User: The target is a bacterial DUF2239 domain-containing protein: MPKPDTCTAFIGERILASGAPGAVALAVKRALAQRRDDASAPAVLIFDDRSGRQIDFDLCGTDQEIVARLQPDGRQPASEQAEREREESRGEPRTPGRPRLGVVAREVTLLPRHWEWLSAQPGGASVTLRKLVEHARAQDGGRQAMREAQQAADRFMLAMLGNQPGYEDASRALYAGDGERFVMLTESWPRDLRDHVRRLAAAALQGSEVLPDLAKRLAASGGKAS

The starting design is a 91-residue minibinder: SSKEFLEEVIEKLKEIIEESALKDNEKELFRQQLNVMKARLKQNPESAIKYASRYVKRMLRYIDVHPDVREELESILDELKEEYKKEKKKR

This is the structural model for those sequences.
């Protein structure tokens, strides 16, 4: 199981610690030790900041042993990451008329009406096809990121906020991508949990093409109700 | 004890999820919530019972097309309510 980049621990409804796994683990260890015999103490739970998944850390041993177990693995060196980033940024706009080294020719078969349409477009068939493919990839990537954010927020909401007023409506707003409604429905929730779920949901609530229209309708339908 | 009861409930819920017609990503969501239930149980049985009750209620919304499983979930929910009353009275 991959280690999280950052995580957040909650004690009941309040943040206990947030940041690197090692620091969070030590804060949790101390909190659990301070209340060992208190059966009424609120649960301490740790969540991955990206996926919203609950995490169990191995808290056995010394503080140094715990931190050592939670150190990130260095499997991708920074130089490889920097090279990938430079390759990606080298894909910036090309000048007309000259192909760049990053393009590869391949034979494709389309219907005659497709070739006629493509050839008639500004820039010709090859440029038009690249733009269409990039647009489709961007839309698919945006939809995937939206689904992942919805799932992350859903995981956290079910784990920590399932008994809050308006929970079912907030869940429906989340999956509809209705950011204005989601914010309105979660406003009364405990502040630390509310802010965390809104952060998890951010990509799900910002990518909708219909969001401006929905925001306009919500603004027209009424003043604020808490 | 409440711990032994909840461990049995967790195993029953796990079997229901794995044998269900849910999609793989839906099963994964419910598996993750079983992990939350286990984490709560290690620290506070009352918290775990309350969480388990919410979990079963959500399952009933997702699996209501399977009547025999629905009856089992409703029975588990009733048992959870009784166990919660016992835990409250210990305080």

How does it sit on the target?

Expert: All structures and binding changes here are computed, not measured. Along the binder's second helix, Glu28, Leu29, Gln32 and Gln33 meet the target's Arg53, Arg155 and Leu158, while Val36 and Arg40 reach target Ala159. Binder Gln43 and Asn44 hydrogen-bond to the target's 39–44 stretch. From the third helix, Arg58 and Arg61 form salt bridges with target Asp154 and Glu168.

User: Each trial mutates the running best binder and is compared with it. Evaluate Glu28Trp + Val36Phe: better, worse or equivalent?

Expert: A far worse binder is predicted. Glu28 paired with target Arg53, and Val36 nestled against target Gln54 and Ala159. The variant cannot be placed reliably, so its contacts are unknown. Lost charge or added bulk could be responsible.

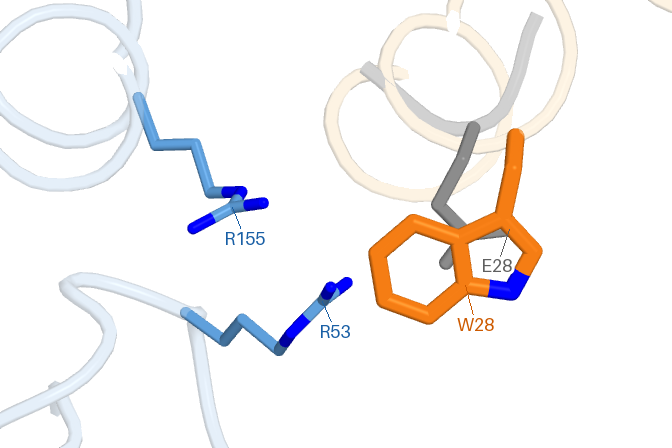
Glu28Trp laid onto the earlier pose near target Arg53 and Arg155, with the old side chain gray, the new one orange and target residues blue. Each close-up shows one of several predicted models, with close polar atoms joined by dashes; the description keeps to bonds found in a majority of the models.

User: True or false: Gln43Met would boost predicted affinity.

Expert: False; predicted affinity drops sharply. Gln43 hydrogen-bonds to target Arg35 and the backbone of target Val44. Methionine still touches target Leu32 and Ala43 but makes neither bond, suggesting that this spot needs the polar amide.

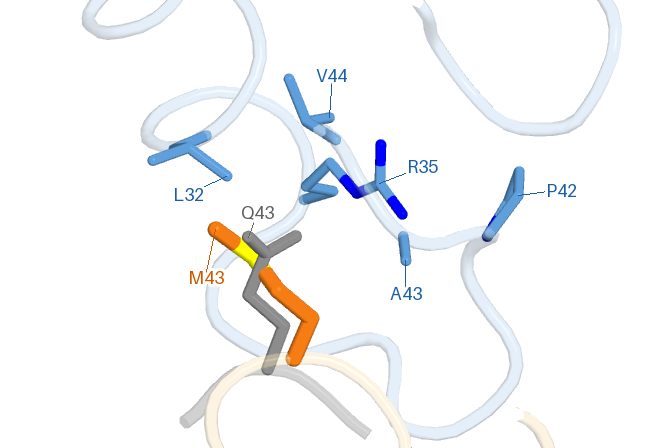
Gln43Met with target Leu32, Arg35, Ala43 and Val44.

User: Would Ser2Ala + Gln32Asp disrupt binding?

Expert: No, it enhances predicted binding. Gln32 merely rested against target Arg53 and Arg155; aspartate keeps those contacts and forms salt bridges with both. Position 2, in the first helix, stays clear of the target, so the new charge is the likelier cause, though it is not tested alone. Both mutations carry forward.

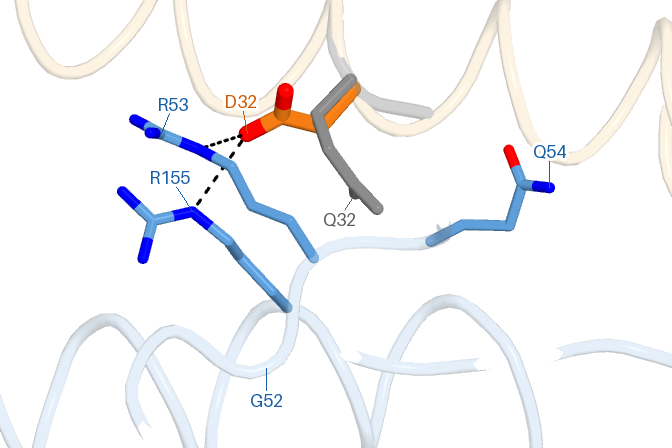
Gln32Asp with target Arg53, Gln54 and Arg155.

User: Should I prioritize Glu28Lys + Ala39Gly when choosing binders to make?

Expert: No, predicted binding falls steeply, and no dependable bound arrangement emerges. Lysine replaces the acidic partner of target Arg53 with a charge that could repel it. Ala39 only grazed target Leu45, Gln54 and Asp56, but glycine may loosen the second helix.

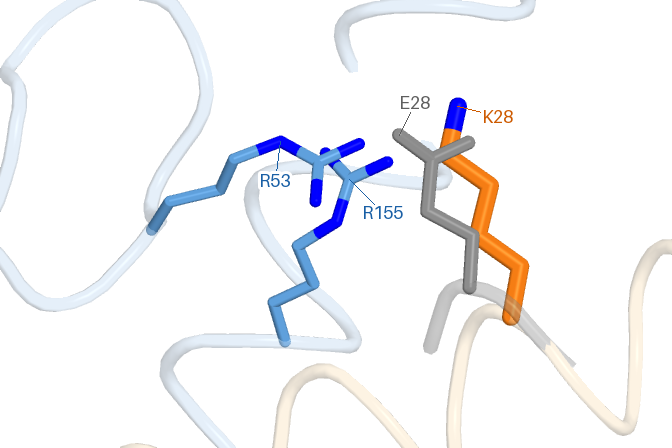
Glu28Lys with target Arg53 and Arg155.

User: Predict the consequence of Gln33Tyr + Val36Ala for target engagement.

Expert: Probably much weaker engagement. Tyr33 still touches target Leu158 but trades glutamine's hydrogen bonds to the backbone of target Arg155 and Ala159 for one to target Asp154. The smaller Ala36 loses target Ala159 and only brushes Gln54. Either loss may outweigh gains elsewhere, including a salt bridge from binder Lys42 to target Asp56.

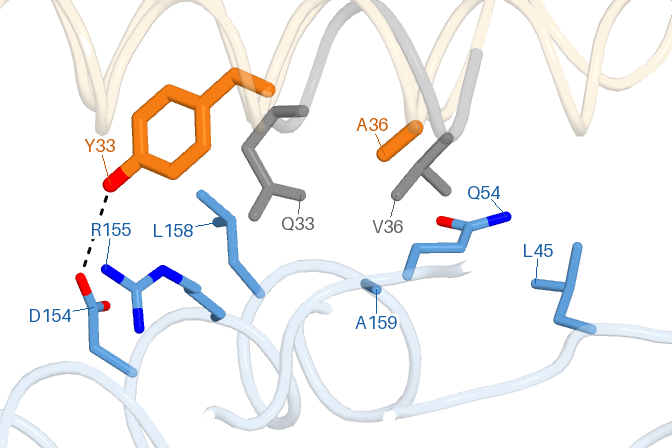
Gln33Tyr + Val36Ala with target Gln54, Asp154, Arg155, Leu158 and Ala159.

User: Evaluate Leu29Gly: better, worse or equivalent?

Expert: About equivalent in the prediction, so it is not kept. Glycine gives up leucine's contact with target Arg155, and binder Gln33 and Asn44 each lose a hydrogen bond to the target's backbone. Leucine apparently contributes little here.

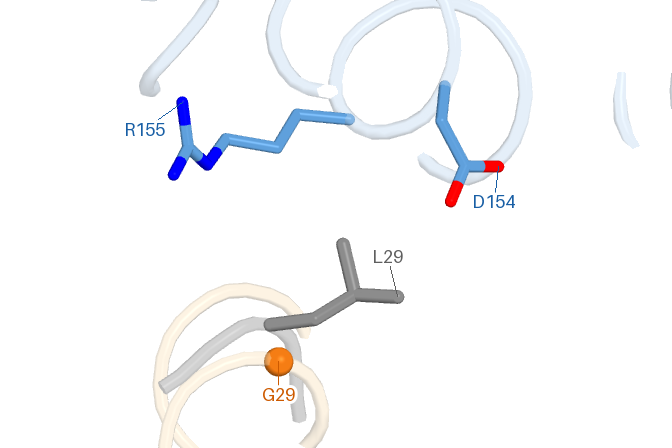
Leu29Gly with target Asp154 and Arg155.

User: True or false: Ser47Glu would raise predicted affinity.

Expert: True, predicted affinity goes up. Ser47, in the third helix, hardly reaches target Ala43. The longer glutamate lies against that loop residue and hydrogen-bonds to its backbone, which plausibly explains the gain. Glu47 joins the running best.

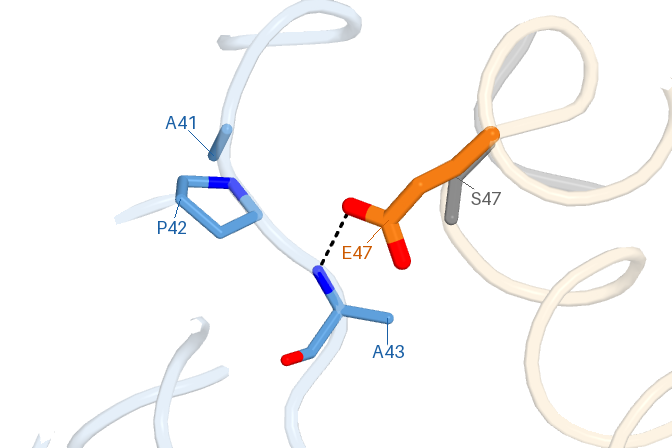
Ser47Glu with target Ala41, Pro42 and Ala43.

User: Would Asp24Glu disrupt binding?

Expert: No, predicted binding looks undisturbed. Neither acid at this second-helix position makes lasting contact with the target, and the charge is the same. Asp24 stays.

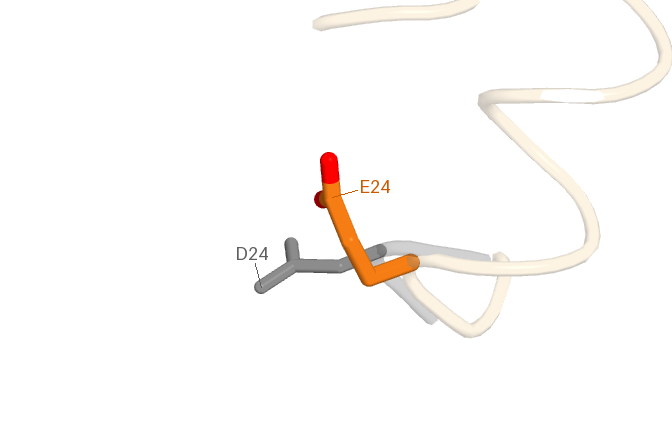
Asp24Glu, with no target residue close enough to draw.

User: Should I prioritize Asp32Tyr?

Expert: No, deprioritize it; predicted binding falls a long way. Aspartate bridged target Arg53 and Arg155, which a large neutral ring cannot do. The variant's placement is uncertain, so lost charge pairing and crowding are only inferences.

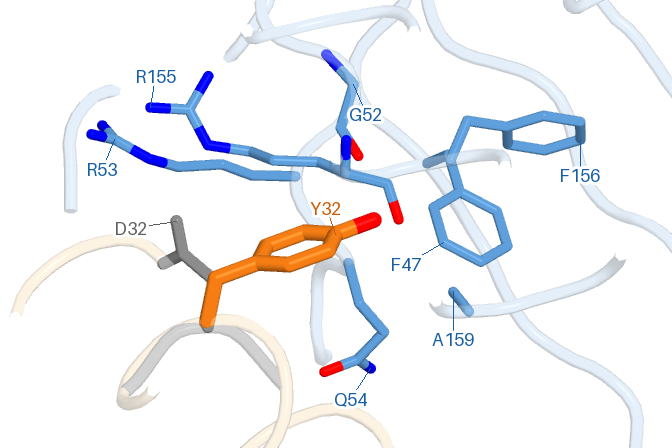
Asp32Tyr laid onto the earlier pose near target Phe47, Arg53, Arg155 and Phe156.

User: Predict the consequence of Glu28Leu + Glu47Val.

Expert: Probably far weaker engagement. Leu28 only skims target Arg53 and Arg155, without the salt bridge to Arg53. Val47 loses the contact and hydrogen bond with target Ala43, and binder Tyr51 slips off target Ala159. Greasy side chains seem poor substitutes for these acids, though the two effects cannot be separated.

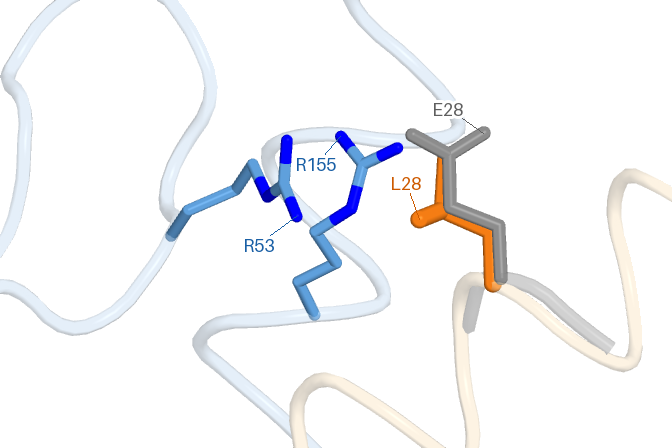
Glu28Leu with target Arg53 and Arg155.

User: Evaluate Asp32Glu + Glu47Ser: better, worse or equivalent?

Expert: A much worse binder is expected. Glu32 keeps salt bridges to target Arg53 and Arg155 but no longer fits snugly against them, perhaps because it is longer. Ser47 gives up the hydrogen bond to target Ala43, undoing an earlier predicted gain.

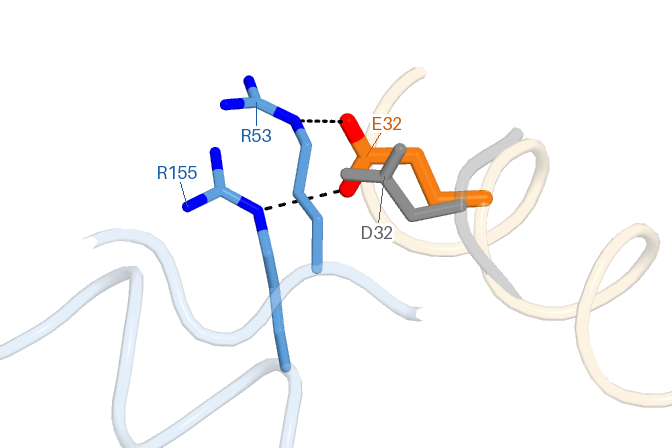
Asp32Glu with target Arg53 and Arg155.

User: True or false: Glu47Ser + Ile49Leu would boost predicted affinity.

Expert: False; predicted affinity goes down. Ser47 again loses the bond to target Ala43, while position 49 stays off the interface. The drop is smaller than in the previous trial, which shares Glu47Ser, suggesting that Asp32Glu carries a cost of its own.

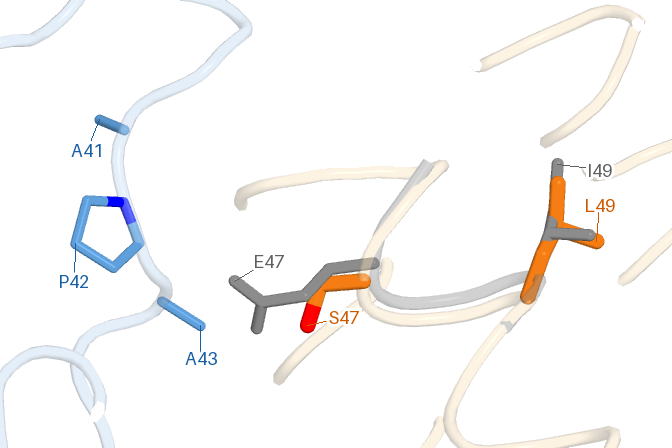
Glu47Ser + Ile49Leu with target Ala41, Pro42 and Ala43.

User: Would Leu29Phe + Arg58Lys disrupt binding?

Expert: No, it strengthens predicted binding. Leu29 touched only target Arg155, whereas the broader phenylalanine ring covers Asp154, Arg155 and Leu158. In the running best, Arg58 only leans on target Leu158; lysine adds a salt bridge to target Asp154 and a hydrogen bond to target Tyr167. Binder Tyr51 also reaches that leucine. Either mutation could explain the gain, and both carry forward.

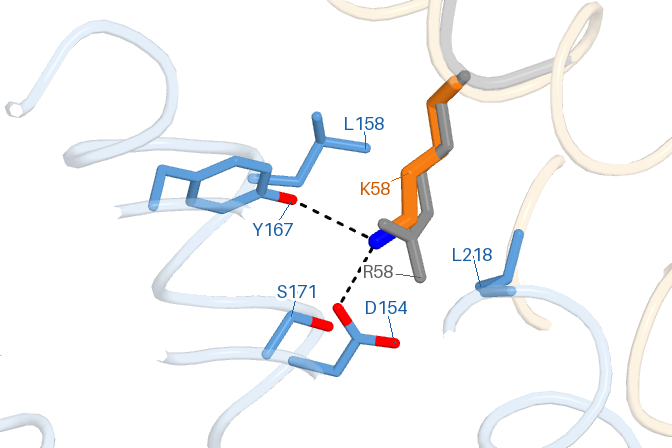
Arg58Lys, with the old binder laid onto the new pose, near target Asp154, Leu158 and Tyr167.

User: Should I prioritize Phe29Gln + Lys58Leu?

Expert: No, predicted binding falls. Gln29 replaces the ring's broad contact with a hydrogen bond to target Asp154. Leu58 still touches target Leu158 but cannot bond to Asp154 or Tyr167. Binder Arg54 gains a salt bridge to target Glu168, apparently too little to compensate.

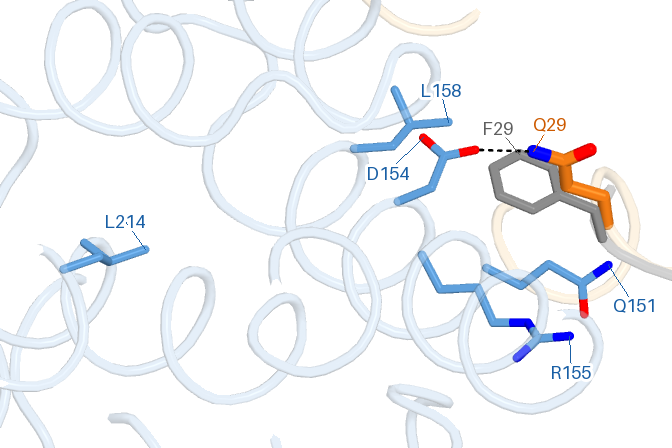
Phe29Gln with target Asp154, Arg155 and Leu158.

User: Predict the consequence of Lys58Arg + Asp64Ser.

Expert: Probably no change in engagement, so neither is kept. Arg58 retains the salt bridge to target Asp154 and contact with Leu158, losing the bond to Tyr167. Position 64 is in a loop outside the interface. Either positive residue seems to serve, hinting that Phe29 drove the earlier gain.

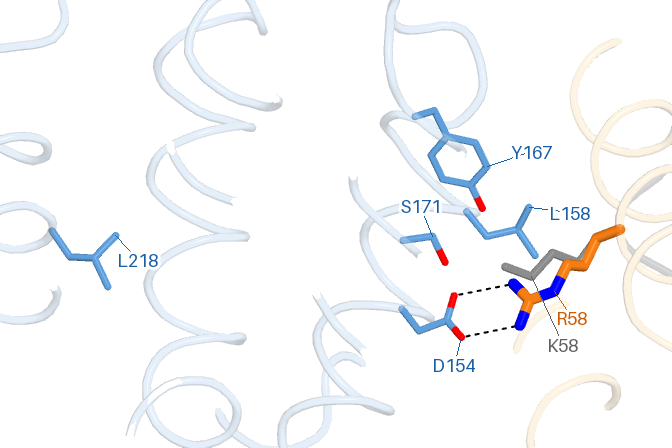
Lys58Arg with target Asp154, Leu158 and Tyr167.

User: Evaluate Phe30Leu + Tyr62Met: better, worse or equivalent?

Expert: Equivalent in the prediction. These positions, in the second and third helices, make no persistent target contact before or after, which may be why smaller hydrophobic residues are tolerated. The running best is unchanged.

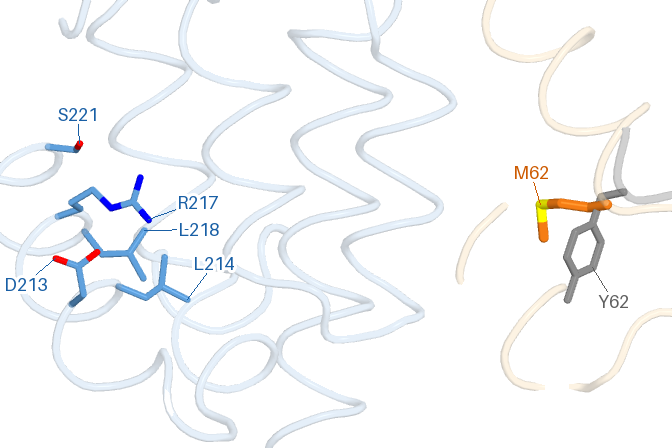
Tyr62Met with target Leu214, Arg217 and Leu218.

User: True or false: Lys23Phe + Tyr62Ile would increase predicted affinity.

Expert: False; predicted affinity stays level. Neither loop position 23 nor position 62 engages the target consistently, with old or new side chains, so the swaps presumably have little to act on. Neither is kept.

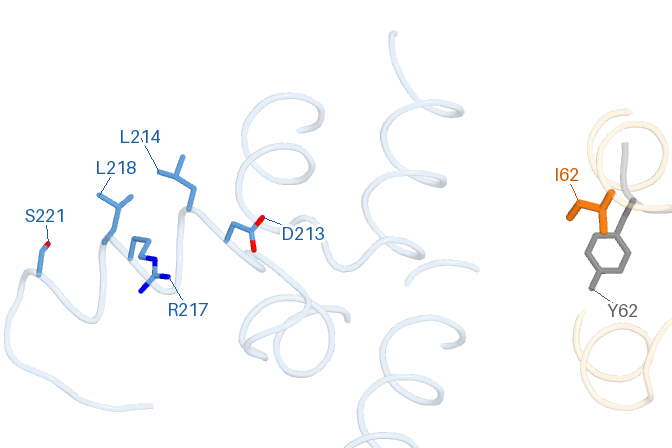
Tyr62Ile with target Leu214, Arg217 and Leu218.

User: Which design is best overall?

Expert: The one carrying Ser2Ala + Leu29Phe + Gln32Asp + Ser47Glu + Arg58Lys. It is predicted to bind far better than the start, with a confidently modelled interface.

Its sequence is: SAKEFLEEVIEKLKEIIEESALKDNEKEFFRDQLNVMKARLKQNPEEAIKYASRYVKKMLRYIDVHPDVREELESILDELKEEYKKEKKKR

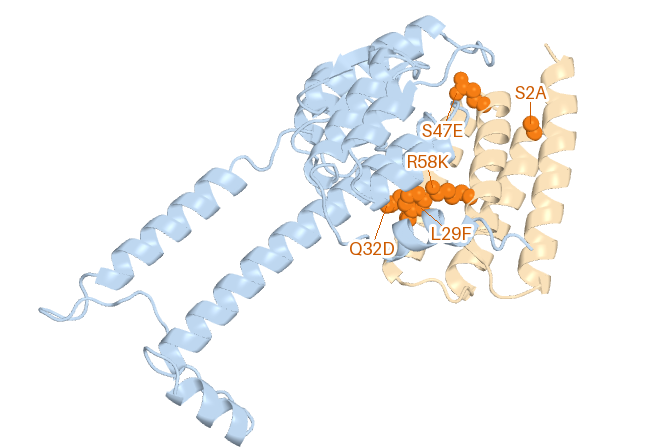
The final complex, with the target pale blue, the binder pale orange and side chains that differ from the start as orange spheres.

User: What does this target want from a binder?

Expert: The predictions favor acids facing the target's Arg53 and Arg155: glutamate at binder position 28 and the short aspartate at 32. Around the target's 154–159 helical stretch, they favor phenylalanine at 29, glutamine at 33, valine at 36 and lysine or arginine at 58, although these preferences come from paired mutations. Near target Arg35, Ala43 and Val44, they favor hydrogen bonding from binder Gln43 and Glu47. Binder Arg40, Asn44, Tyr51, Arg54 and Arg61 complete the interface but are never varied.

The predictions argue against tyrosine at 32, methionine at 43 and serine at 47. Every variant that removes the acid at 28 or resizes Val36 also fares poorly, always alongside another mutation. The swaps tried at 23, 24, 30, 62 and 64, outside the main contacts, offer no predicted gain.